# A helical minibinder on a DUF222 domain: working notes

An aspartate sits on an otherwise largely greasy helical face of the target, with a glutamate close by in sequence. It is the feature that stands out here: a patch of negative charge among alanines, leucines and valines. The target is a DUF222 domain-containing protein from Streptosporangiales, and the binder is a 73-residue helical minibinder. Structures and binding outcomes alike are computed, not measured, and any of them may turn out to be mistaken.

Target sequence: MTYAELHALVEAADQNARRVVAQAALLLDLRGRQLSALRNTYPAWDIGHQGDPSGVLWWIAELRQPVTPELVAAGVSRMIRREDAIALAATLAWQTALLHTVRPVL

Starting binder sequence: SKEELAKAAKEYFDQDMILLKILVKYYKEHGESEGALKLIKKTRSIMIKLAFSYQVLSGKLVFEEMVNQINAV

Folding the sequences together gives this model.
């Protein structure tokens, strides 16, 4: 396949994902379900919301265990703050993988 | 319905897995170009959205499993 054809397929995939996310928002109590899903998926993190004075709702996760110098050197963050639950989920997947690389899962 | 939307999210994820494999092959065969790498990164991001949406819609605890599948490519 040519690059132009691949680019078009990626753009179509993006449009389909945007449609799913938009339709899900109309069908569900999305924030409550997203929070429950994150907490169930990432029990090593204390996950919640934080509103700011401008009215923006932030999604936050704080690592429940101490962040050692070894973890810092590996790139593990004590606290993650993202603008939406999907962004937080992507970051948690990456951070948890780093955590498992440095510390074996018990 | 919620069930139909969950099914759609999973079907799109499976289609995008095929696309991701094609993109990685293209990337390796065409000098590891920056353009191809950009498409790979975008497709991974799209698939993460679909994986999380699927877990939220379906109630199944499969998000990390699906992310692991993405990362295995």
């Amino acid at each position: 396949m040519t690059y132009a054809e691949l680019h078009a397929l990626v753009e179509a995939a993006d449009q389909n994902a945007r449609r799913v996310v938009a339709q899900a928002a109309l069908l569900l109590d999305l924030r409550g379900r997203q929070l429950s899903a994150l907490r169930n998926t990432y029990p090593a993190w204390d996950i919640g919301h934080q509103g700011d004075p401008s009215g923006v709702l932030w999604w936050i996760a704080e690592l429940r265990q101490p962040v050692t110098p070894e973890l810092v050197a590996a790139g593990v963050s004590r606290m993650i703050r993202r603008e939406d639950a999907i962004a937080l989920a992507a970051t948690l997947a990456w951070q948890t993988a780093l955590l498992h690389t440095v510390r074996p899962v018990l | 319905s919620k069930e139909e939307l969950a099914k759609a999210a999973k079907e799109y994820f499976d289609q995008d897995m095929i696309l991701l494999k094609i993109l990685v092959k293209y990337y390796k065969e065409h000098g590891e170009s920056e353009g191809a790498l950009k498409l790979i990164k975008k497709t991974r991001s799209i698939m993460i959205k679909l994986a999380f949406s699927y877990q939220v819609l379906s109630g199944k605890l499969v998000f990390e499993e699906m992310v692991n599948q993405i990362n295995a490519v």

The aspartate is D14 and the glutamate is E11. In the starting model, the binder's K42 forms salt bridges with both. Around that charged spot, binder helix 1 lays L5, Y12, L19, L23 and Y26 along the target, reaching V20, Q23 and A24 at one end and Y3 and L6 at the other. Helix 2 adds L39, I46, L50 and L57. Each trial below changes the best design so far, which starts as this sequence.

## 1. Trial 1: Q55N

The substitution is Q55N, on binder helix 2. Q55 has no lasting contact with the target, so this trades one neutral amide for a shorter one.

Upon Q55N, the complex with the target is predicted to form about as readily as before. The best design so far stays unchanged.

N55 only grazes the target's A37 and T41. Elsewhere, the binder's K49 gains A17 and V21 and L61 gains N40, while L50 loses V20 and L57 loses A24. The likely reading is that a small change between similar polar groups matters little at this spot.

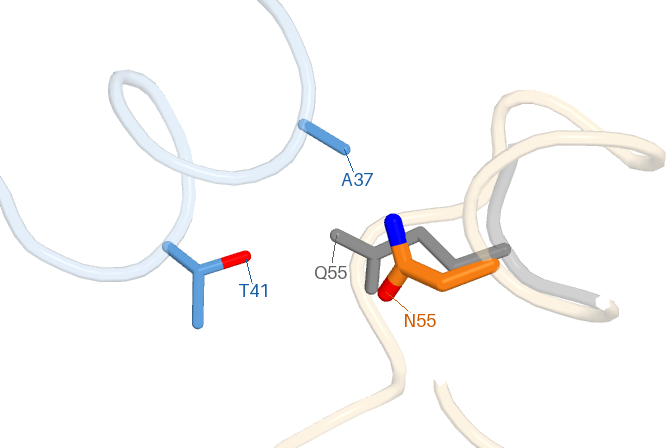
Q55N in close-up, with the old side chain gray, the new one orange, and the target's A37 and T41 blue. These views use one predicted model apiece and draw its polar contacts as dashes; the description keeps to bonds found in a majority of the models.

## 2. Trial 2: E64Q

The substitution is E64Q, on binder helix 3. E64 makes no steady contact with the target. The change removes a negative charge and keeps nearly the same size.

Status of E64Q: predicted affinity improved over the best design so far. The substitution is carried forward.

Q64 now hydrogen-bonds to the target's Y42 and rests against Y42 and A93. Binder K49 also reaches A17 and V21, and L61 reaches T41. A neutral amide probably suits this polar and greasy corner better than a full charge left without a partner.

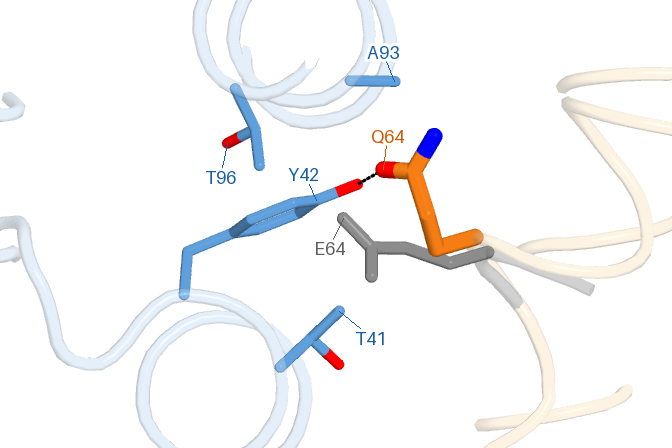
E64Q in close-up, with the target's T41, Y42, A93 and T96.

## 3. Trial 3: K2R + L5Y + Y12F

Three substitutions on binder helix 1 come together. K2 lies against the target's L28, with its positive charge uncomfortably near that of R33. L5 is buried among V20, Q23, A24 and L27. Y12 covers N16 and V20.

The K2R + L5Y + Y12F variant is set against the best design so far, and its predicted binding to the target is found to be far inferior. It is set aside.

R2 keeps both the L28 contact and the charge clash, and F12 keeps both of its neighbors. Y5 holds only Q23. Contacts from K49 to A17 and V21, and from V56 to R33, also disappear. A bulkier, more polar tyrosine may fit poorly in leucine's greasy place, but the trial cannot separate the three changes.

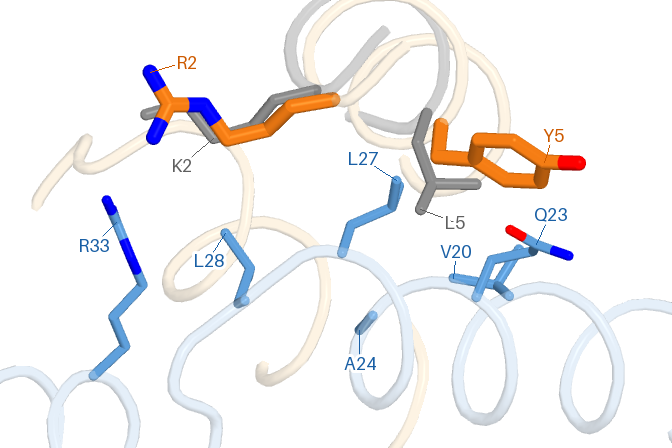
L5Y and K2R in close-up, with the target's V20, Q23, A24, L27, L28 and R33.

## 4. Trial 4: K2E

The substitution is K2E alone, near the start of binder helix 1. K2 covers the target's L28 and sits near R33, a pairing of like charges. Glutamate reverses the binder's charge.

Carrying K2E, the binder is expected to attach to the target less firmly. The best design so far stays as it was.

E2 keeps L28 and forms a salt bridge with R33, as the charges would suggest. The one contact lost is between the binder's L5 and the target's L27. The new contacts do not explain the decline, though the loss at L5 may contribute.

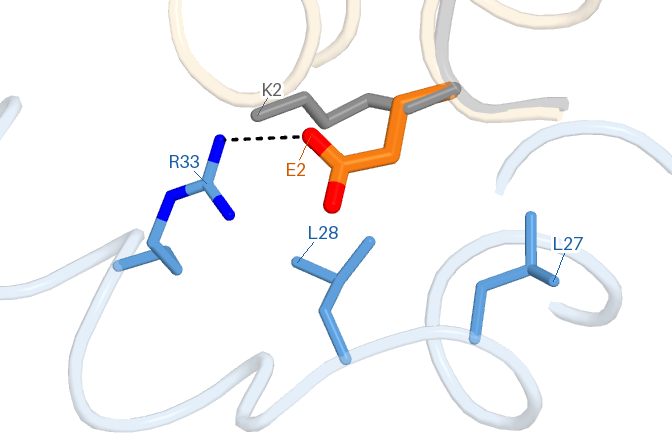
K2E in close-up, with the target's L27, L28 and R33.

## 5. Trial 5: A9L

The substitution is A9L, on binder helix 1. A9 is small and just grazes the target's V20. Leucine offers more greasy surface, and more bulk.

Upon A9L, the complex with the target is predicted to form much less readily. The substitution is dropped.

L9 does settle against V20, and the binder's L23 gains V10. In exchange, K2 loses L28 and K49 loses A17 and V21. The added size probably disturbs a close fit, costing more around it than it earns.

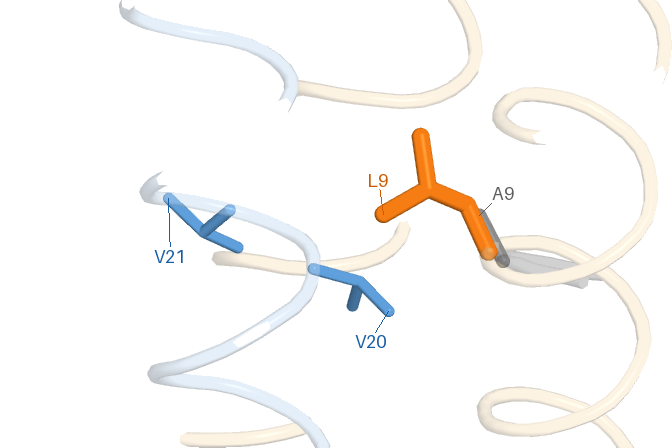
A9L in close-up, with the target's V20 and V21.

## 6. Trial 6: Y26M + G35Y + K49W

Three substitutions are combined. Y26, on binder helix 1, lies on the target's Y3 and L6. G35, at the beginning of helix 2, just brushes Y3. K49, farther along helix 2, covers A17, V21 and I86.

Status of Y26M + G35Y + K49W: predicted affinity strongly diminished versus the best design so far. None of the three is kept.

M26 retains Y3 and L6, Y35 covers Y3 and H7, and W49 adds R18 to its old neighbors. Yet L5 loses L27, L39 loses Y3, and K42 loses its salt bridge with the target's D14. Two much larger side chains on helix 2 may upset its fit, but no single change can be blamed.

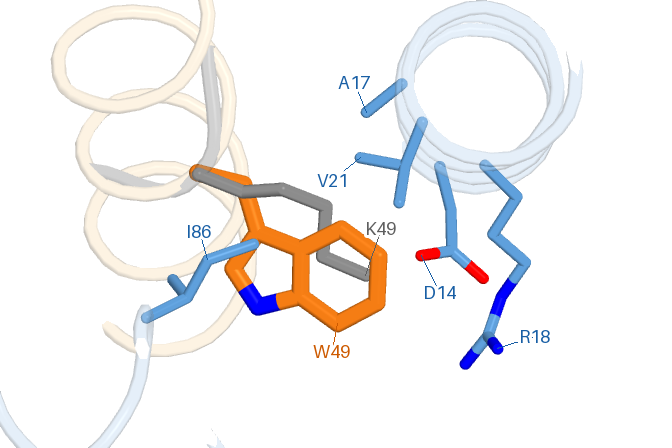
K49W in close-up, with the target's D14, A17, R18, V21 and I86.

## 7. Trial 7: Q15R

The substitution is Q15R, on binder helix 1. Q15 has no steady partner on the target. Arginine is longer and brings a positive charge.

The Q15R variant is set against the best design so far, and its predicted binding to the target is found to be superior. R15 is carried forward alongside Q64.

R15 makes only a glancing contact with the target's N16, and nothing else at the interface changes notably. The contacts therefore leave the gain largely unexplained.

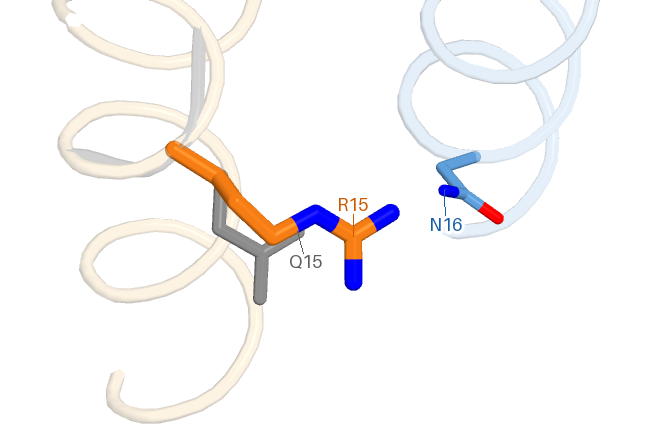
Q15R in close-up, with the target's N16.

## 8. Trial 8: Q64A

The substitution is Q64A, on binder helix 3. Q64 hydrogen-bonds to the target's Y42 and lies against Y42 and A93. Alanine removes the amide and most of the side chain.

Carrying Q64A, the binder is expected to attach to the target far less firmly. Q64 stays.

A64 only skims T41, and the binder's L5 loses L27. Alanine is too short and has no polar group to replace what glutamine offered, which likely accounts for much of the drop.

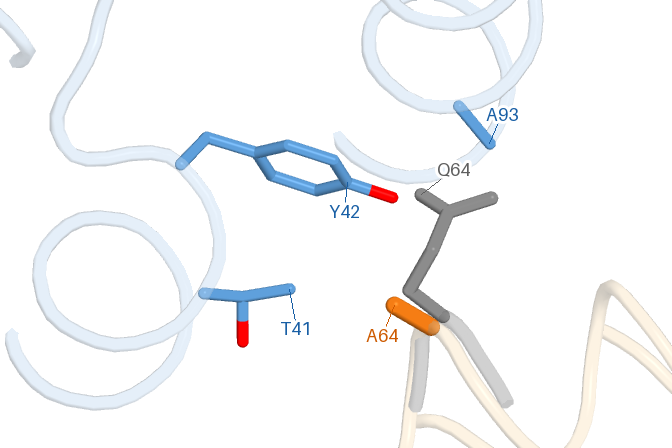
Q64A in close-up, with the target's T41, Y42 and A93.

## 9. Trial 9: L39A + F52M + V67A

Three greasy residues are changed at once. L39, on binder helix 2, covers the target's Y3, L6, H7 and V10. F52, also on helix 2, reaches Q34, A37, L38, A85, I86 and A89. V67, on helix 3, rests on A93.

Upon L39A + F52M + V67A, the complex with the target is predicted to form much less readily. The best design so far is unchanged.

A39 keeps only faint contact with Y3 and V10, M52 keeps just L38 and I86, and A67 scarcely meets A93. L23 gains V10 and the backbone of G35 hydrogen-bonds to Y3, but K2 loses L28 and L5 loses L27. Less buried greasy surface is the likely cause, shared among the three in unknown proportion.

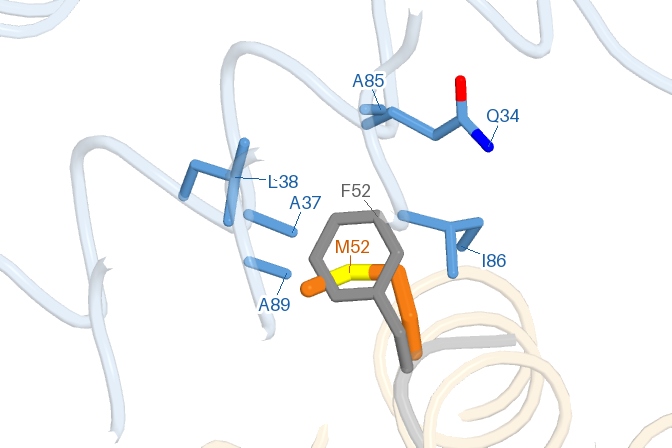
F52M in close-up, with the target's Q34, A37, L38, A85, I86 and A89.

## 10. Trial 10: K2E

The substitution is K2E by itself, now on a binder that carries R15. As before, K2 covers the target's L28 with its charge near that of R33.

Status of K2E: predicted affinity strongly diminished versus the best design so far. K2 remains.

The salt bridge with R33 forms again and L28 is kept, and the backbone of V56 gains a hydrogen bond to R33. L5 again loses L27, and L57 loses A24. Better charge pairing at R33 is evidently not enough on its own, and the contacts do not show clearly why the drop is so large.

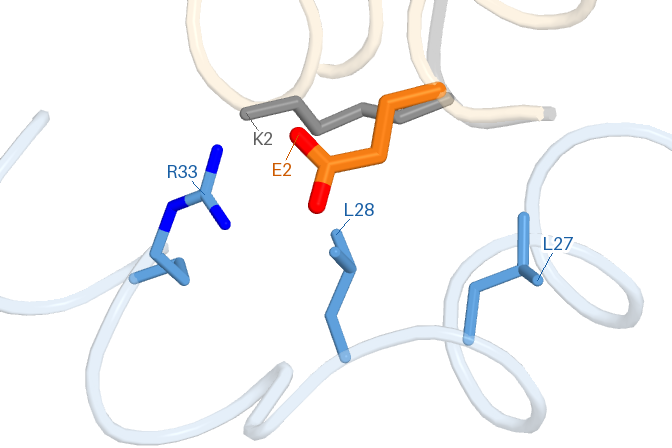
K2E in close-up on the binder carrying R15, with the target's L27, L28 and R33.

## 11. Trial 11: I22K

The substitution is I22K, on binder helix 1. I22 meets the target's L6 only lightly. Lysine exchanges a greasy side chain for a long, charged one.

The I22K variant is set against the best design so far, and its predicted binding to the target is found to be indistinguishable. I22 is kept.

K22 lies against M1 instead. Since I22 contributed little contact, there was probably little to lose.

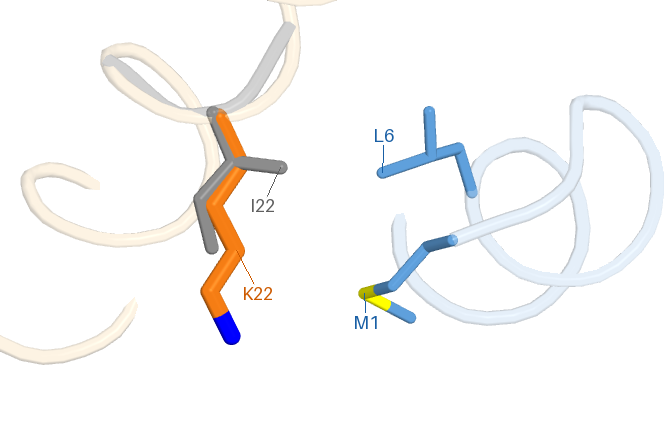
I22K in close-up, with the target's M1 and L6.

## 12. Trial 12: A8V

The substitution is A8V, on binder helix 1. A8 has no steady contact with the target. Valine is modestly larger and branched.

Carrying A8V, the binder is expected to attach to the target far less firmly. A8 stays.

V8 just grazes V20, while L5 loses L27 and K49 loses A17. The extra bulk may disturb the helix's fit, although so small a change in contacts hardly explains so large a decline.

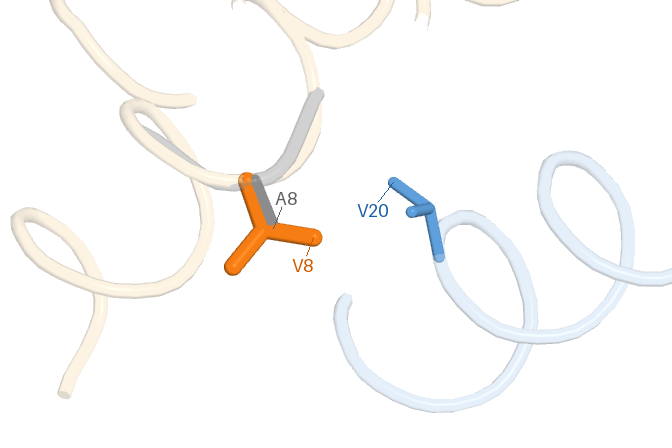
A8V in close-up, with the old binder laid onto the new pose and the target's V20.

## 13. Trial 13: L5I + L57I + F63Y

Three substitutions arrive together. L5, on binder helix 1, is set among the target's V20, Q23, A24 and L27. L57, on helix 2, touches A24. F63, on helix 3, covers Y42 and A89.

Upon L5I + L57I + F63Y, the complex with the target is predicted to form much less readily. All three are dropped.

I5 loses V20, I57 adds L28, and the side chain of Y63 gains a hydrogen bond to the backbone of A89. Q55 gains A37, but Q64 loses A93. These mostly preserved contacts do not explain the size of the drop, and the three changes cannot be told apart.

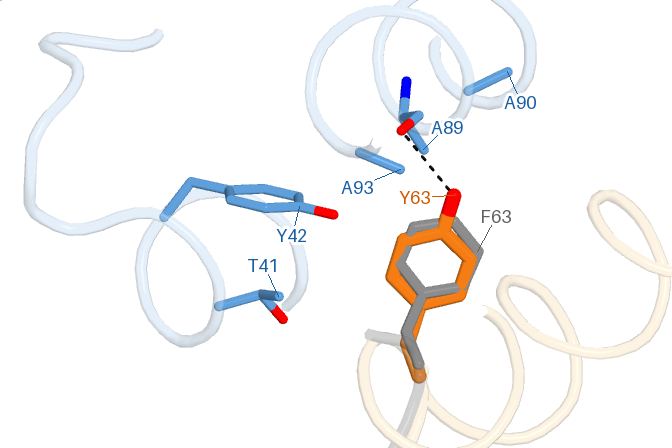
F63Y in close-up, with the target's T41, Y42, A89, A90 and A93.

## 14. Trial 14: K2E + S33D + S53T

Three substitutions are combined. K2 covers the target's L28 near the like-charged R33. S33, in the loop between binder helices 1 and 2, has no steady contact. S53, on helix 2, lightly meets V20 and V21.

Status of K2E + S33D + S53T: predicted affinity improved over the best design so far. All three are carried forward.

E2 again pairs with R33 and keeps L28. D33 just brushes Y3, and T53 adds light contact with A24 and I86. The backbone of V56 hydrogen-bonds to R33, while L57 loses A24. This time L5 keeps L27, which it lost whenever K2E was tried alone. The companions may make the charge reversal tolerable, but which of them matters is unresolved.

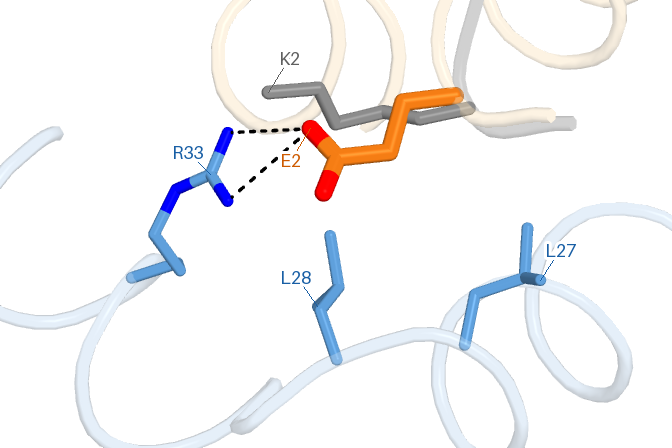
K2E in close-up, from the variant also carrying S33D and S53T, with the target's L27, L28 and R33.

## 15. Trial 15: L5Y + Y26W + V67A

Three substitutions come together. L5 sits among the target's V20, Q23, A24 and L27. Y26 covers Y3 and L6. V67 rests on A93.

The L5Y + Y26W + V67A variant is set against the best design so far, and its predicted binding to the target is found to be far inferior. It is set aside.

Y5 gains a hydrogen bond to Q23 but gives up V20 and A24. The side chain of W26 hydrogen-bonds to the backbone of M1 and keeps Y3 and L6, while A67 barely meets A93. Lost greasy contact at positions 5 and 67 may outweigh the new polar ones, though the shares are unknown.

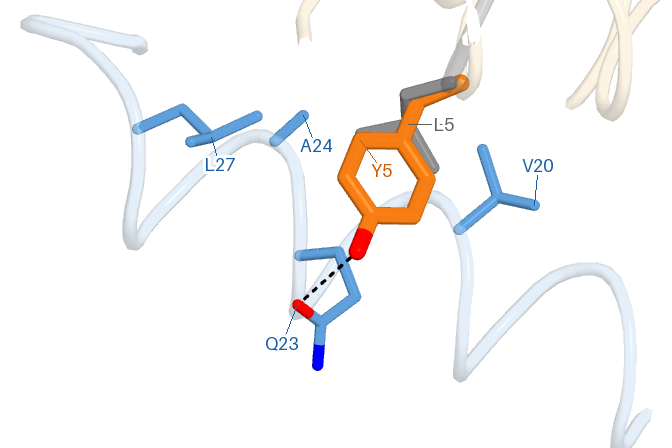
L5Y in close-up, with the target's V20, Q23, A24 and L27.

## 16. Trial 16: Y12K

The substitution is Y12K, on binder helix 1. Y12 covers the target's N16 and V20. Lysine gives up the aromatic ring for a flexible, charged chain.

Carrying Y12K, the binder is expected to attach to the target with equal firmness. Y12 is kept.

K12 touches the same two residues, N16 and V20. Its long carbon chain probably covers much the same ground as the ring did.

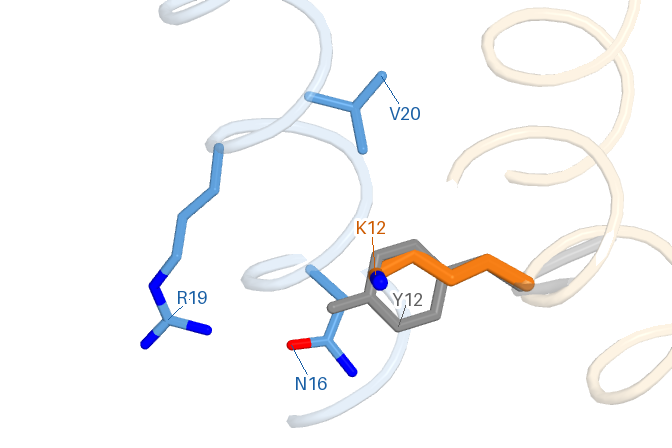
Y12K in close-up, with the target's N16, R19 and V20.

## The overall best design

The overall best is the design from trial 14. It differs from the start by K2E, Q15R, S33D, S53T and E64Q, and is predicted to bind far better, through an interface modelled with confidence.

Final binder sequence: SEEELAKAAKEYFDRDMILLKILVKYYKEHGEDEGALKLIKKTRSIMIKLAFTYQVLSGKLVFQEMVNQINAV

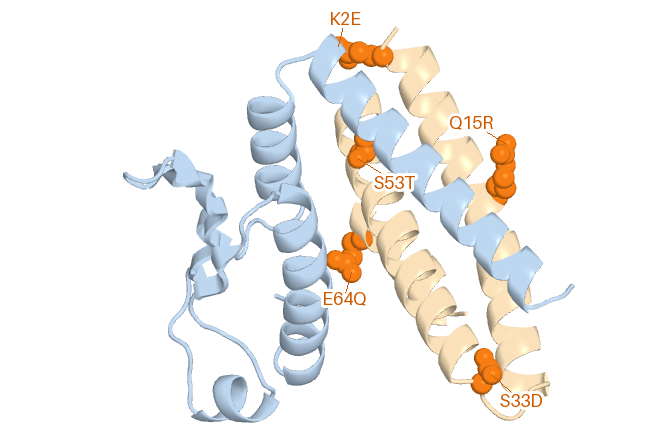
The whole final complex, with the target pale blue, the binder pale orange, and the side chains that differ from the start as orange spheres.

## What this target wants from a binder

The predictions favor a greasy core with a few well-placed polar contacts. On helix 1, L5, L19, L23 and Y26 follow the target's face from L27 to Y3. On helix 2, L39, I46, I48, L50 and F52 continue it, and F63 and V67 on helix 3 close over Y42, A89 and A93. Leucine looks the safest choice at position 5: tyrosine and isoleucine appeared only in variants that fared far worse, though always with other changes. The same doubt applies to shrinking L39, F52 or V67.

For charge, the predictions favor a lysine at position 42 facing the target's E11 and D14, a contact never tested directly. Glutamate at position 2 suits R33 only in the company of S33D and S53T; alone, it was predicted to weaken binding both times. Arginine at position 15 is favored, for reasons the contacts do not show.

Position 64 gives the clearest lesson, since each change there was made alone. Glutamine, which can hydrogen-bond to Y42, is favored over both glutamate and alanine.

The predictions advise against added bulk at A8 and A9, where valine and leucine respectively were each costly alone. Positions 12, 22 and 55 look more forgiving, at least toward the single changes Y12K, I22K and Q55N.